The target is Coenzyme PQQ synthesis protein D (Modular protein), from Pseudomonadota.

Target sequence: MPSRVARRTRRVTAHHRRTQKGRHAMMPMPADAGPSARPRLSQLFRLHWEPGERVYVLRYPQGMVKLNPSAGEILSRCDGTRELDEIIDELEALFGASGLAPDVYRFIDHARQRGWLD

Starting nanobody (VHH) sequence: QVQLVETGGGLVQAGGSLRLSCAASGNTIGLYDMGWYRQAPGKQRELVAAIYHRDITDYADSVQGRFTISRDNAKNAVYLQMNSLTPEDTAVYFCNARKLSFNPYEKGPNYWGQGTQVTVSS

Structure prediction before any mutation:
Amino acid sequence: MPSRVARRTRRVTAHHRRTQKGRHAMMPMPADAGPSARPRLSQLFRLHWEPGERVYVLRYPQGMVKLNPSAGEILSRCDGTRELDEIIDELEALFGASGLAPDVYRFIDHARQRGWLD
Amino acid sequence: QVQLVETGGGLVQAGGSLRLSCAASGNTIGLYDMGWYRQAPGKQRELVAAIYHRDITDYADSVQGRFTISRDNAKNAVYLQMNSLTPEDTAVYFCNARKLSFNPYEKGPNYWGQGTQVTVSS
Repeated sequence: MPSRVARRTRRVTAHHRRTQKGRHAMMPMPADAGPSARPRLSQLFRLHWEPGERVYVLRYPQGMVKLNPSAGEILSRCDGTRELDEIIDELEALFGASGLAPDVYRFIDHARQRGWLD
Repeated sequence: QVQLVETGGGLVQAGGSLRLSCAASGNTIGLYDMGWYRQAPGKQRELVAAIYHRDITDYADSVQGRFTISRDNAKNAVYLQMNSLTPEDTAVYFCNARKLSFNPYEKGPNYWGQGTQVTVSS
């Protein structure tokens, strides 16, 4: 469920500085989102977590790709409801780390080149 | 690059318990899959327990129910609680860290501690 509080970012009151999370300045993204600003897995692909092998599997009509878990965590958040900054924030919280923006940007560029994202 | 130091090994009677610690430095363990391996004389190194992202754990069949792996990101450390020890648990125990990769097709590098001896007497 997308956060309704986050959608009010254009009418942000003085109390809600949290909607202005630390965005990565080296690679600005358009604020008025089309599909590229909120990445979405193409409907030609389906992503599954395989607990026994501890991998994500990306299935499409001609085959499948096994993804390591960290790359799959990025792709699993590409549902059209999250901006890249939101994805980065969630991953940094998940891994207890900082500085993941370059890795996320590189993965997103790769995923677009492969046709995995709309 | 992460550096790993194991402590807590020693001599213990069968049926006893030990707690191993692996202190990490140089990077946060949150970016690594962490594990404990052991090597008994004349045997190959084998996985004992692993802890992955989201704290998903895996155990060798021979230690399931007796050993517990855990991590503490604030202390940058991983632990192995070993209960109901038997002489067959005698080995050098090694901490392992595999760095997570966001390149979808590759695994990150492995790092190993120097090991700590566990000896279980009958």

Every structure, contact and ranking described here was computed, and nothing was measured in a laboratory. Residues are numbered sequentially along each chain, not by an antibody numbering scheme.

### Trial 1: H53->N

The substitution H53->N, in the binder's CDR2, scored below the starting design, which was the best design so far. The histidine had rested against the target's P69 and E73 and formed a hydrogen bond with E73. The asparagine lost all of that and lay against the target's F95 instead, while the binder's L100 picked up contact with the target's S70. Asparagine is smaller and has no aromatic ring, so it probably offered less to this patch. H53 was kept.

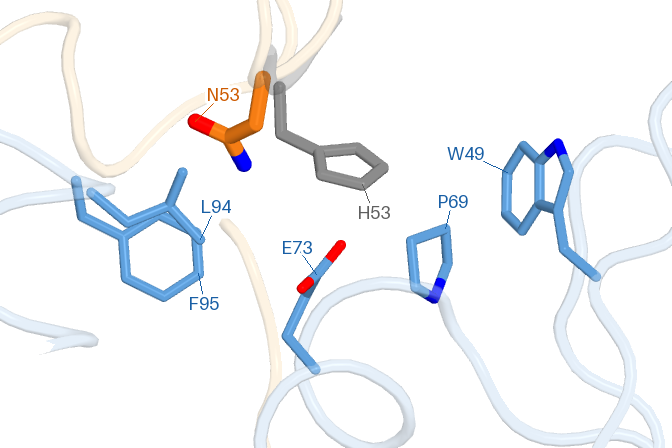
H53->N in close-up, with the old side chain in gray, the new one in orange, and target residues including P69, E73 and F95 in blue. Throughout, dashed lines are the polar contacts of just the one model drawn; the discussion ignores those that don't recur across predictions.

### Trial 2: R54->A

R54->A, the next position along CDR2, also scored below the best design so far. The binder's R54 had formed a salt bridge with the target's E73 and lain against the target's L94, though it also sat near the like charge of the target's R77. Alanine kept only a faint touch on L94. The whole binder shifted in the model, and its Y105 came to rest on the target's W116. The likely cost was the positive charge facing E73, which alanine cannot supply. R54 stayed in the design.

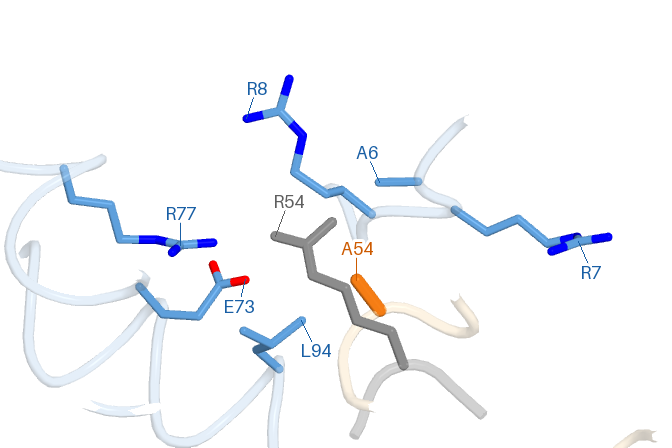
R54->A in close-up, with the target's E73, R77 and L94 among the residues drawn.

### Trial 3: Y52->T with Y105->H

This trial paired Y52->T in CDR2 with Y105->H in CDR3, and the pair scored below the best design so far. Y52 had packed against the target's R54 and hydrogen bonded to it; the threonine had no lasting contact with the target. Y105 had packed against and hydrogen bonded to the target's H110, whereas the histidine made both kinds of contact with the target's R114. Elsewhere, the binder's L31 gained F95, its R54 gained packing on E73, and its L100 gained P69. Threonine is smaller than tyrosine and not aromatic, which may explain the contact lost at 52, but the trial cannot say which substitution lowered the score. Both tyrosines were retained.

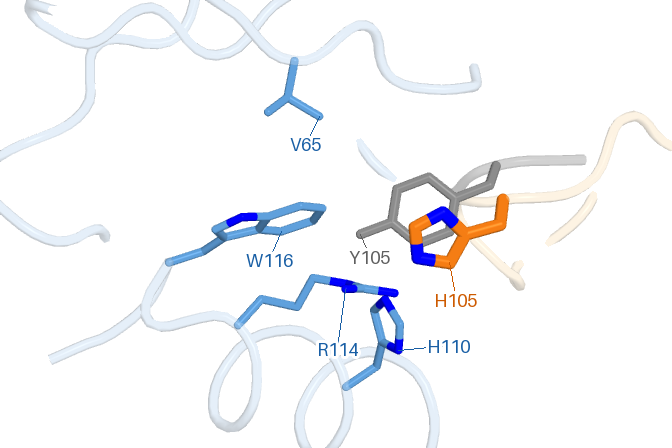
Y105->H in close-up, with the target's V65, H110, R114 and W116.

### Trial 4: Y105->I

Y105->I, tried alone, scored far below the best design so far. The tyrosine's packing and hydrogen bond with the target's H110 were the contacts at stake. With isoleucine the model could not settle on a reliable placement, so no new contacts can be described. Isoleucine is greasy and its side chain cannot hydrogen bond, which may suit the polar and charged residues nearby poorly. The design kept Y105.

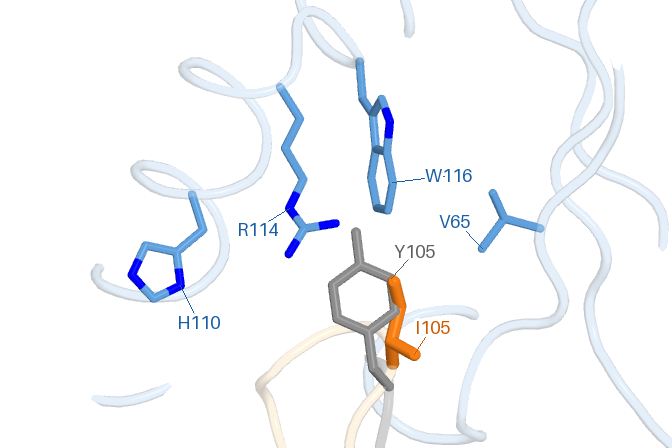
Y105->I in close-up, with the target's V65, H110, R114 and W116.

### Trial 5: G30->Y with P104->L

Here G30->Y in CDR1 was combined with P104->L in CDR3, and the result scored far below the best design so far. G30 had only grazed the target's F95. P104 had done more: its backbone was hydrogen bonded to the backbone of the target's N68, and its ring lay against F107 and H110. Neither replacement was placed with confidence, so the failure cannot be traced to particular contacts. Tyrosine is much larger than glycine and may have crowded its surroundings, but the two effects cannot be separated. G30 and P104 both remained.

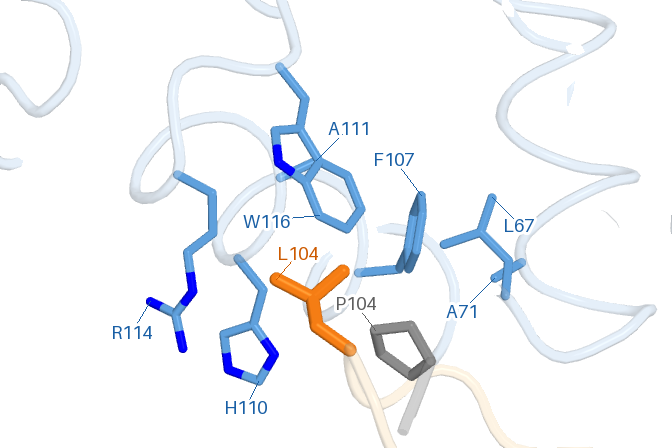
P104->L in close-up, with target residues including F107, H110, R114 and W116.

### Trial 6: I56->P with Y105->Q

I56->P in CDR2 and Y105->Q in CDR3 were made together, and the pair scored below the best design so far. Position 56 hardly changed its role, since isoleucine and proline alike made only slight contact with the target's R54. At 105, the packing and hydrogen bond with H110 gave way to packing on the target's V65. The binder shifted as a whole, and its L31 gained contact with F95. Glutamine has no aromatic ring to replace tyrosine's, a possible reason for the lost hold on H110, though the proline may have contributed to the lower score. I56 and Y105 were carried forward.

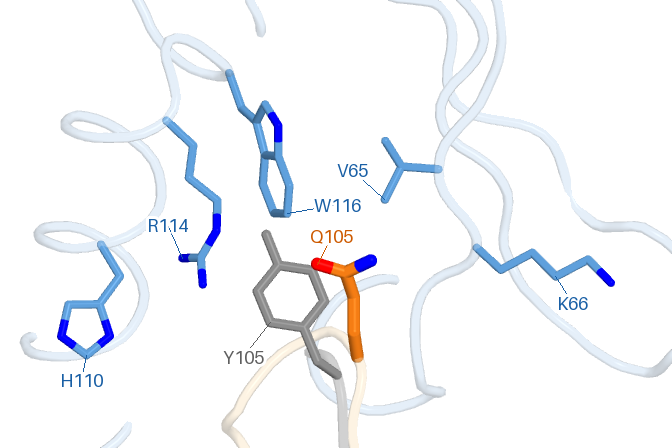
Y105->Q in close-up, with the target's V65, K66, H110, R114 and W116.

### Trial 7: Y52->I with F102->H

Y52->I in CDR2 was joined with F102->H in CDR3, and the design scored far below the best design so far. Y52 had held the target's R54 by packing and a hydrogen bond. F102 had been among the busiest residues of the interface, touching the target's S70, I74, F95, L100 and D103. The model gave no dependable placement for either replacement. Histidine is more polar than phenylalanine and may be a poorer match for I74, F95 and L100, although the change at 52 could also have played a part. Y52 and F102 were kept.

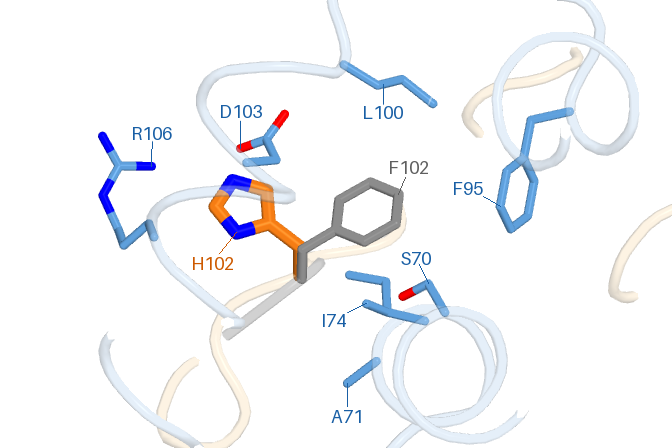
F102->H in close-up, the variant laid onto the earlier design's pose, with target residues including I74, F95, L100 and D103.

### Trial 8: I56->F with Y105->T

I56->F in CDR2 and Y105->T in CDR3 were tried together, and the pair scored above the best design so far. I56 had only brushed the target's R54; the phenylalanine packed against both W49 and R54. At 105 the change went the other way, from a tyrosine engaged with H110 to a threonine that lightly touched V65, K66 and N68. Around them, the binder's L31 gained F95, its L100 gained P69, and the backbone of its T57 formed a hydrogen bond with R54. Y52 lost its packing on R54, and F102 lost F95. Phenylalanine's larger aromatic surface probably suited W49, but the gain belongs to the pair. With F56 and T105, this became the best design so far.

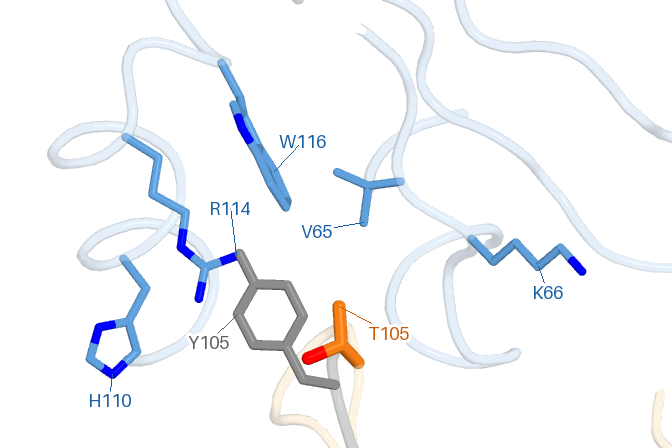
Y105->T in close-up, with the target's V65, K66, H110, R114 and W116.

### Trial 9: S101->R with N103->Q

Two CDR3 substitutions, S101->R and N103->Q, were made together and scored below the best design so far. Both residues had used their backbones to hydrogen bond with the target, S101 with N68 and S70, and N103 with N68. Those bonds survived, and Q103 added packing on the target's R106 and a hydrogen bond to H110. The binder's Y52, H53 and F102 also gained contact with R54, W49 and F95 respectively. Against this, L31 lost F95, F56 lost R54, and L100 lost P69. The longer side chains may have disturbed their neighbours, but the mixed contacts do not settle the matter. S101 and N103 stayed.

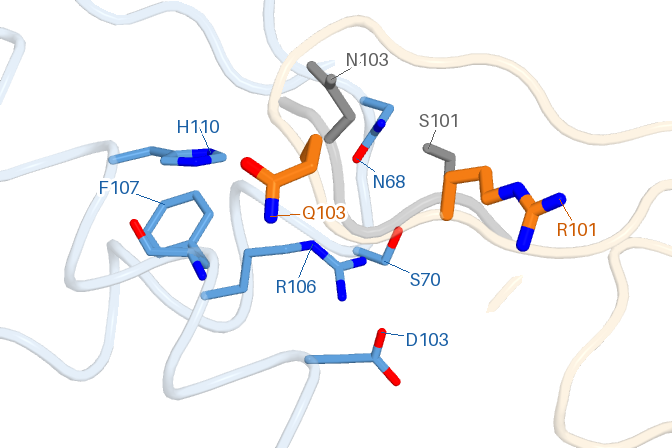
S101->R and N103->Q in close-up, with target residues including N68, S70, R106 and H110.

### Trial 10: Y52->S with L100->D

Y52->S in CDR2 accompanied L100->D in CDR3, and the pair scored far below the best design so far. Y52 was by now only grazing the target's R54, and serine made no lasting contact. The binder's L100 had packed on P69 and F95; the aspartate turned to S70, packing on it and hydrogen bonding to both its side chain and its backbone. Nearby, S101 lost its backbone hydrogen bonds to N68 and S70, keeping only a side-chain one to N68, and T28 lost its bond to the backbone of G96. A charged aspartate is probably a poor partner for P69 and F95, though the serine may share the blame. Y52 and L100 were retained.

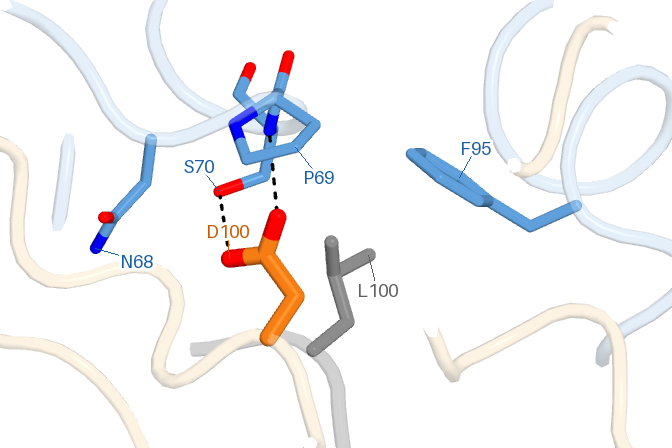
L100->D in close-up, with the target's N68, P69, S70 and F95.

### Trial 11: H53->W

H53->W, a single substitution in CDR2, scored above the best design so far. The histidine had packed on the target's P69 and E73. The tryptophan kept both, reached W49 and F95 as well, and formed a hydrogen bond with E73. Its large aromatic side chain, which can also hydrogen bond, probably suits a patch that mixes aromatic residues with an acid. W53 joined F56 and T105 in the best design so far.

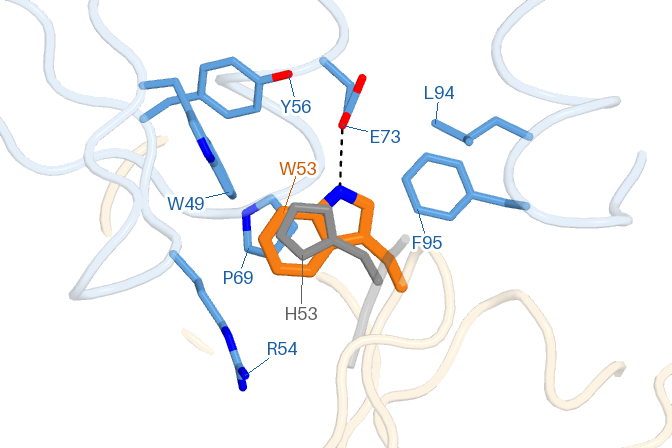
H53->W in close-up, with target residues including W49, P69, E73 and F95.

### Trial 12: R54->W

R54->W, right beside the new tryptophan, scored far below the best design so far. The arginine's salt bridge with the target's E73 and its packing on L94 were put at risk, and the model offered no trustworthy placement for the replacement. Tryptophan is large and aromatic but uncharged, so the missing positive charge is a likely reason. The binder kept R54.

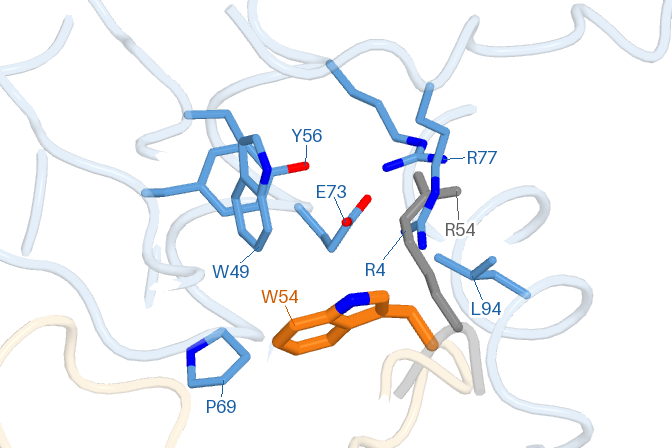
R54->W in close-up, with target residues including W49, E73, R77 and L94.

### Trial 13: T28->V with G30->N

In CDR1, T28->V was combined with G30->N, and the pair scored far below the best design so far. T28 had hydrogen bonded through its side chain to the backbone of the target's G96 while packing on A97; valine kept only the packing. G30 had barely met F95, whereas the asparagine hydrogen bonded to that residue's backbone and packed on G96. Valine's side chain cannot hydrogen bond, which accounts for the lost link to G96. The contacts as a whole, one bond lost and another gained, do not explain so large a drop. T28 and G30 remained.

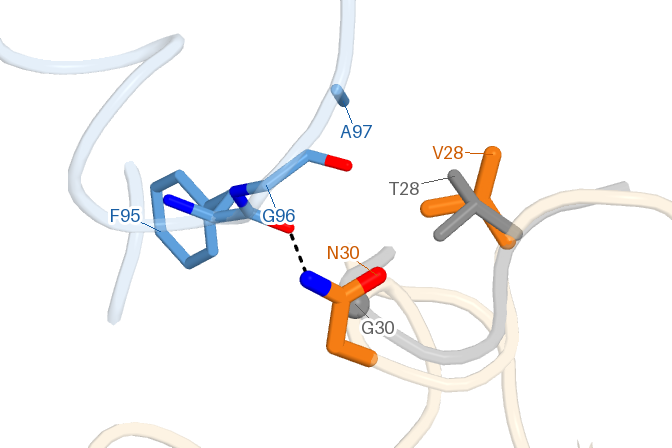
T28->V and G30->N in close-up, with the target's F95, G96 and A97.

### Trial 14: L100->Q

L100->Q in CDR3 scored above the best design so far. The leucine had been packing on the target's F95, and the glutamine packed on both F95 and P69. Glutamine is polar but uncharged, and long enough to keep contact with these residues, which may be why it was tolerated here. Q100 was carried forward along with W53, F56 and T105.

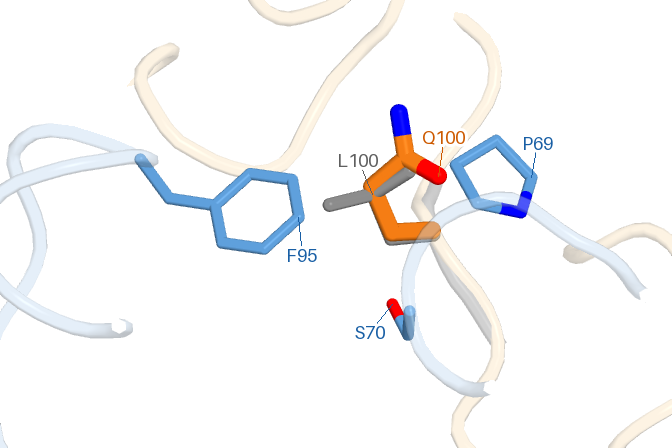
L100->Q in close-up, with the target's P69, S70 and F95.

### Trial 15: N103->G with P104->K

N103->G and P104->K, neighbours in CDR3, together scored far below the best design so far. N103 had given a backbone hydrogen bond to the target's N68, and glycine scarcely touched that residue. P104 had shared two backbone hydrogen bonds with N68 and packed on F107, R114 and W116; lysine kept one of the bonds and none of the packing. The binder shifted, and its Q100, S101 and E106 lost contacts with F95, S70 and N68 respectively, while N73 gained G96. Lysine's long, positively charged side chain was probably a poor fit beside R114, but the glycine may have weakened the loop too. N103 and P104 stayed.

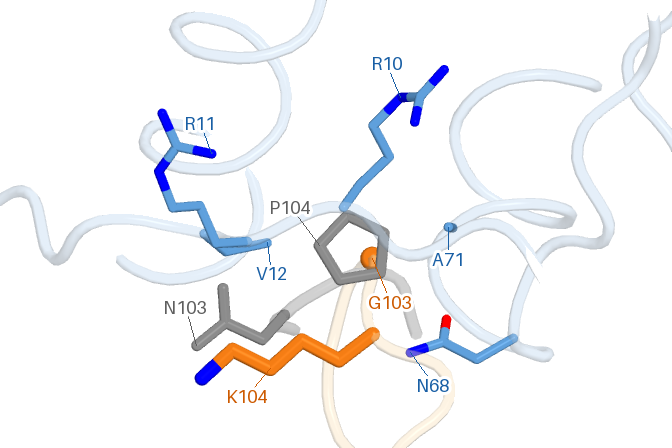
N103->G and P104->K in close-up, the old binder laid onto the new pose, with target residues including R10, R11 and N68.

### Trial 16: D58->Y

D58->Y, in CDR2, scored below the best design so far. The aspartate had formed a salt bridge with the target's R54, and the tyrosine found no stable partner on the target. The binder's T28 gained packing on A97, which did not make up the difference. Losing the negative charge opposite an arginine is the simplest explanation. D58 was kept.

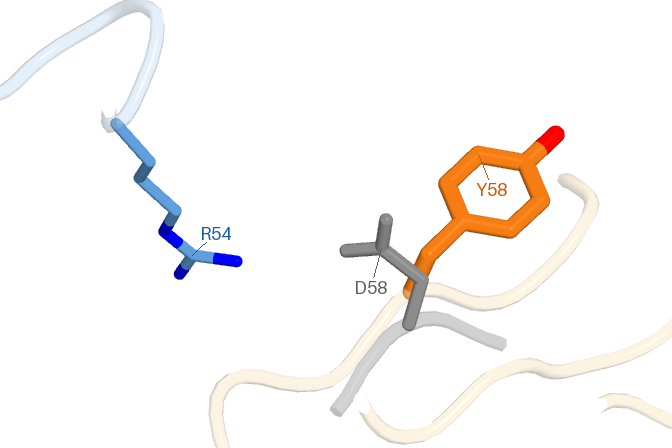
D58->Y in close-up, with the target's R54.

### Trial 17: R54->L with S101->R

R54->L in CDR2 was paired with S101->R in CDR3, and the design scored far below the best design so far. The salt bridge from the binder's R54 to E73 and the backbone hydrogen bonds from S101 to N68 and S70 were the contacts in play. Neither new side chain was modelled with confidence. Leucine cannot replace arginine's charge opposite E73, a probable part of the loss, but the share due to S101->R is unknown. R54 and S101 both remained.

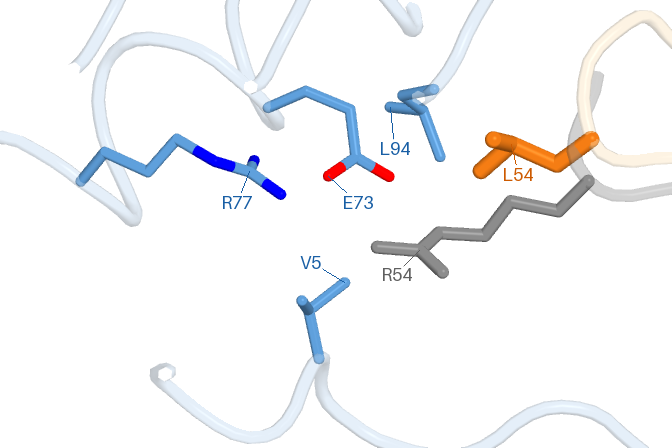
R54->L in close-up, the variant laid onto the earlier design's pose, with the target's V5, E73, R77 and L94.

### Trial 18: W53->V

W53->V returned to the CDR2 tryptophan and scored far below the best design so far. W53 had packed on the target's W49, P69, E73 and F95 and hydrogen bonded to E73. Valine held on to F95, added L94, and lost the rest. Other binder residues loosened as well: L31 left the target's L100, R54 left L94, and F56 left R54. Q100 gained a hydrogen bond to S70. Valine is probably too small to span the patch the tryptophan covered. W53 stayed.

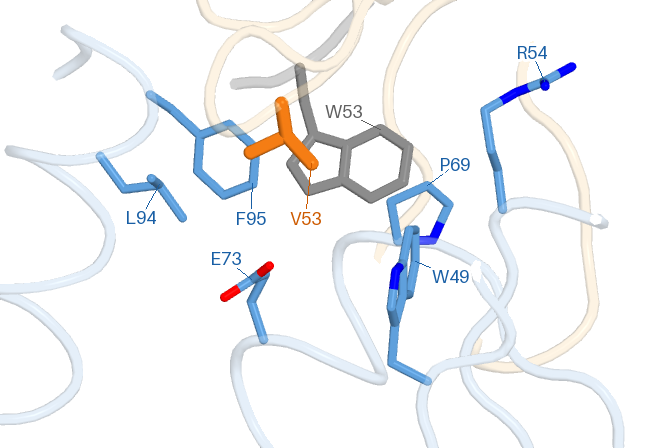
W53->V in close-up, with target residues including W49, P69, E73 and F95.

### Trial 19: F102->Y

F102->Y in CDR3 scored far below the best design so far. F102 had packed on the target's S70, I74, L100 and D103, and the model could not place the tyrosine reliably. The two side chains differ only by a hydroxyl group, so its added size or polarity may be unwelcome here, though no contacts are available to confirm it. F102 was kept.

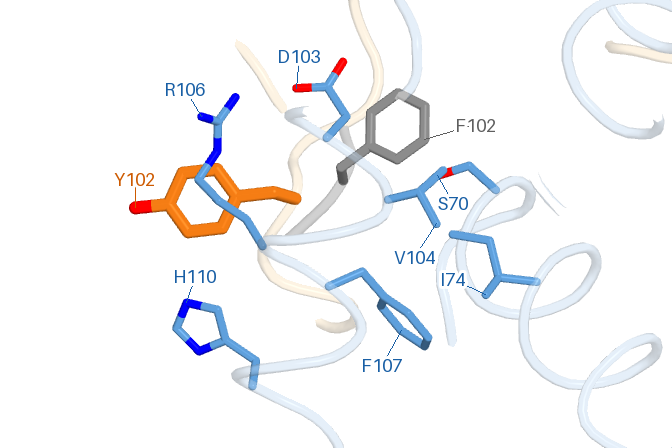
F102->Y in close-up, with target residues including S70, I74, D103 and F107.

### The overall best design

The overall best was the design reached in Trial 14, which carries H53->W, I56->F, L100->Q and Y105->T. It scored far above the starting design, and its interface was modelled with confidence.

Final sequence: QVQLVETGGGLVQAGGSLRLSCAASGNTIGLYDMGWYRQAPGKQRELVAAIYWRDFTDYADSVQGRFTISRDNAKNAVYLQMNSLTPEDTAVYFCNARKQSFNPTEKGPNYWGQGTQVTVSS

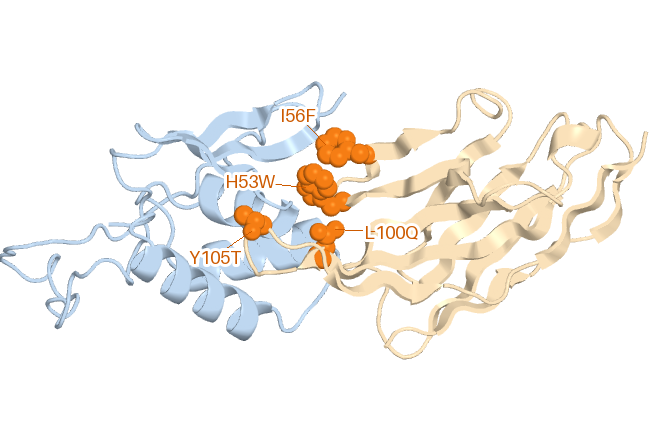
The whole final complex, with the target in pale blue, the binder in pale orange, and the side chains that differ from the start as orange spheres.

### What this target wants from a binder

The predictions favor a CDR2 that combines aromatic bulk with well-placed charge. Position 53 wants a large aromatic side chain that can also hydrogen bond: tryptophan covered the target's W49, P69, E73 and F95, while the smaller asparagine and valine fared worse. Position 54 wants a positive charge facing E73, since alanine, tryptophan and leucine all lost ground, the last in a paired trial. Position 58 wants a negative charge for the target's R54. Phenylalanine at 56 looks favorable against W49 and R54, but it was only tested alongside Y105->T.

In CDR3, F102 is best left alone; tyrosine failed there by itself, and histidine failed in a pair. Position 100 accepts an uncharged polar side chain that still reaches P69 and F95, while aspartate, tested with another change, did badly. The loop also holds N68 through backbone hydrogen bonds from S101, N103, P104 and E106. Changes at the first three, always made in combination, never helped, so preserving the loop's shape seems prudent. Position 105 needs no strong contact of its own: threonine was carried in the best design, and greasy isoleucine is the choice to avoid.

In CDR1, L31 packs usefully on F95, A97 and L100. Substitutions at T28 and G30 came only in losing pairs, which argues for caution there without showing which residue matters.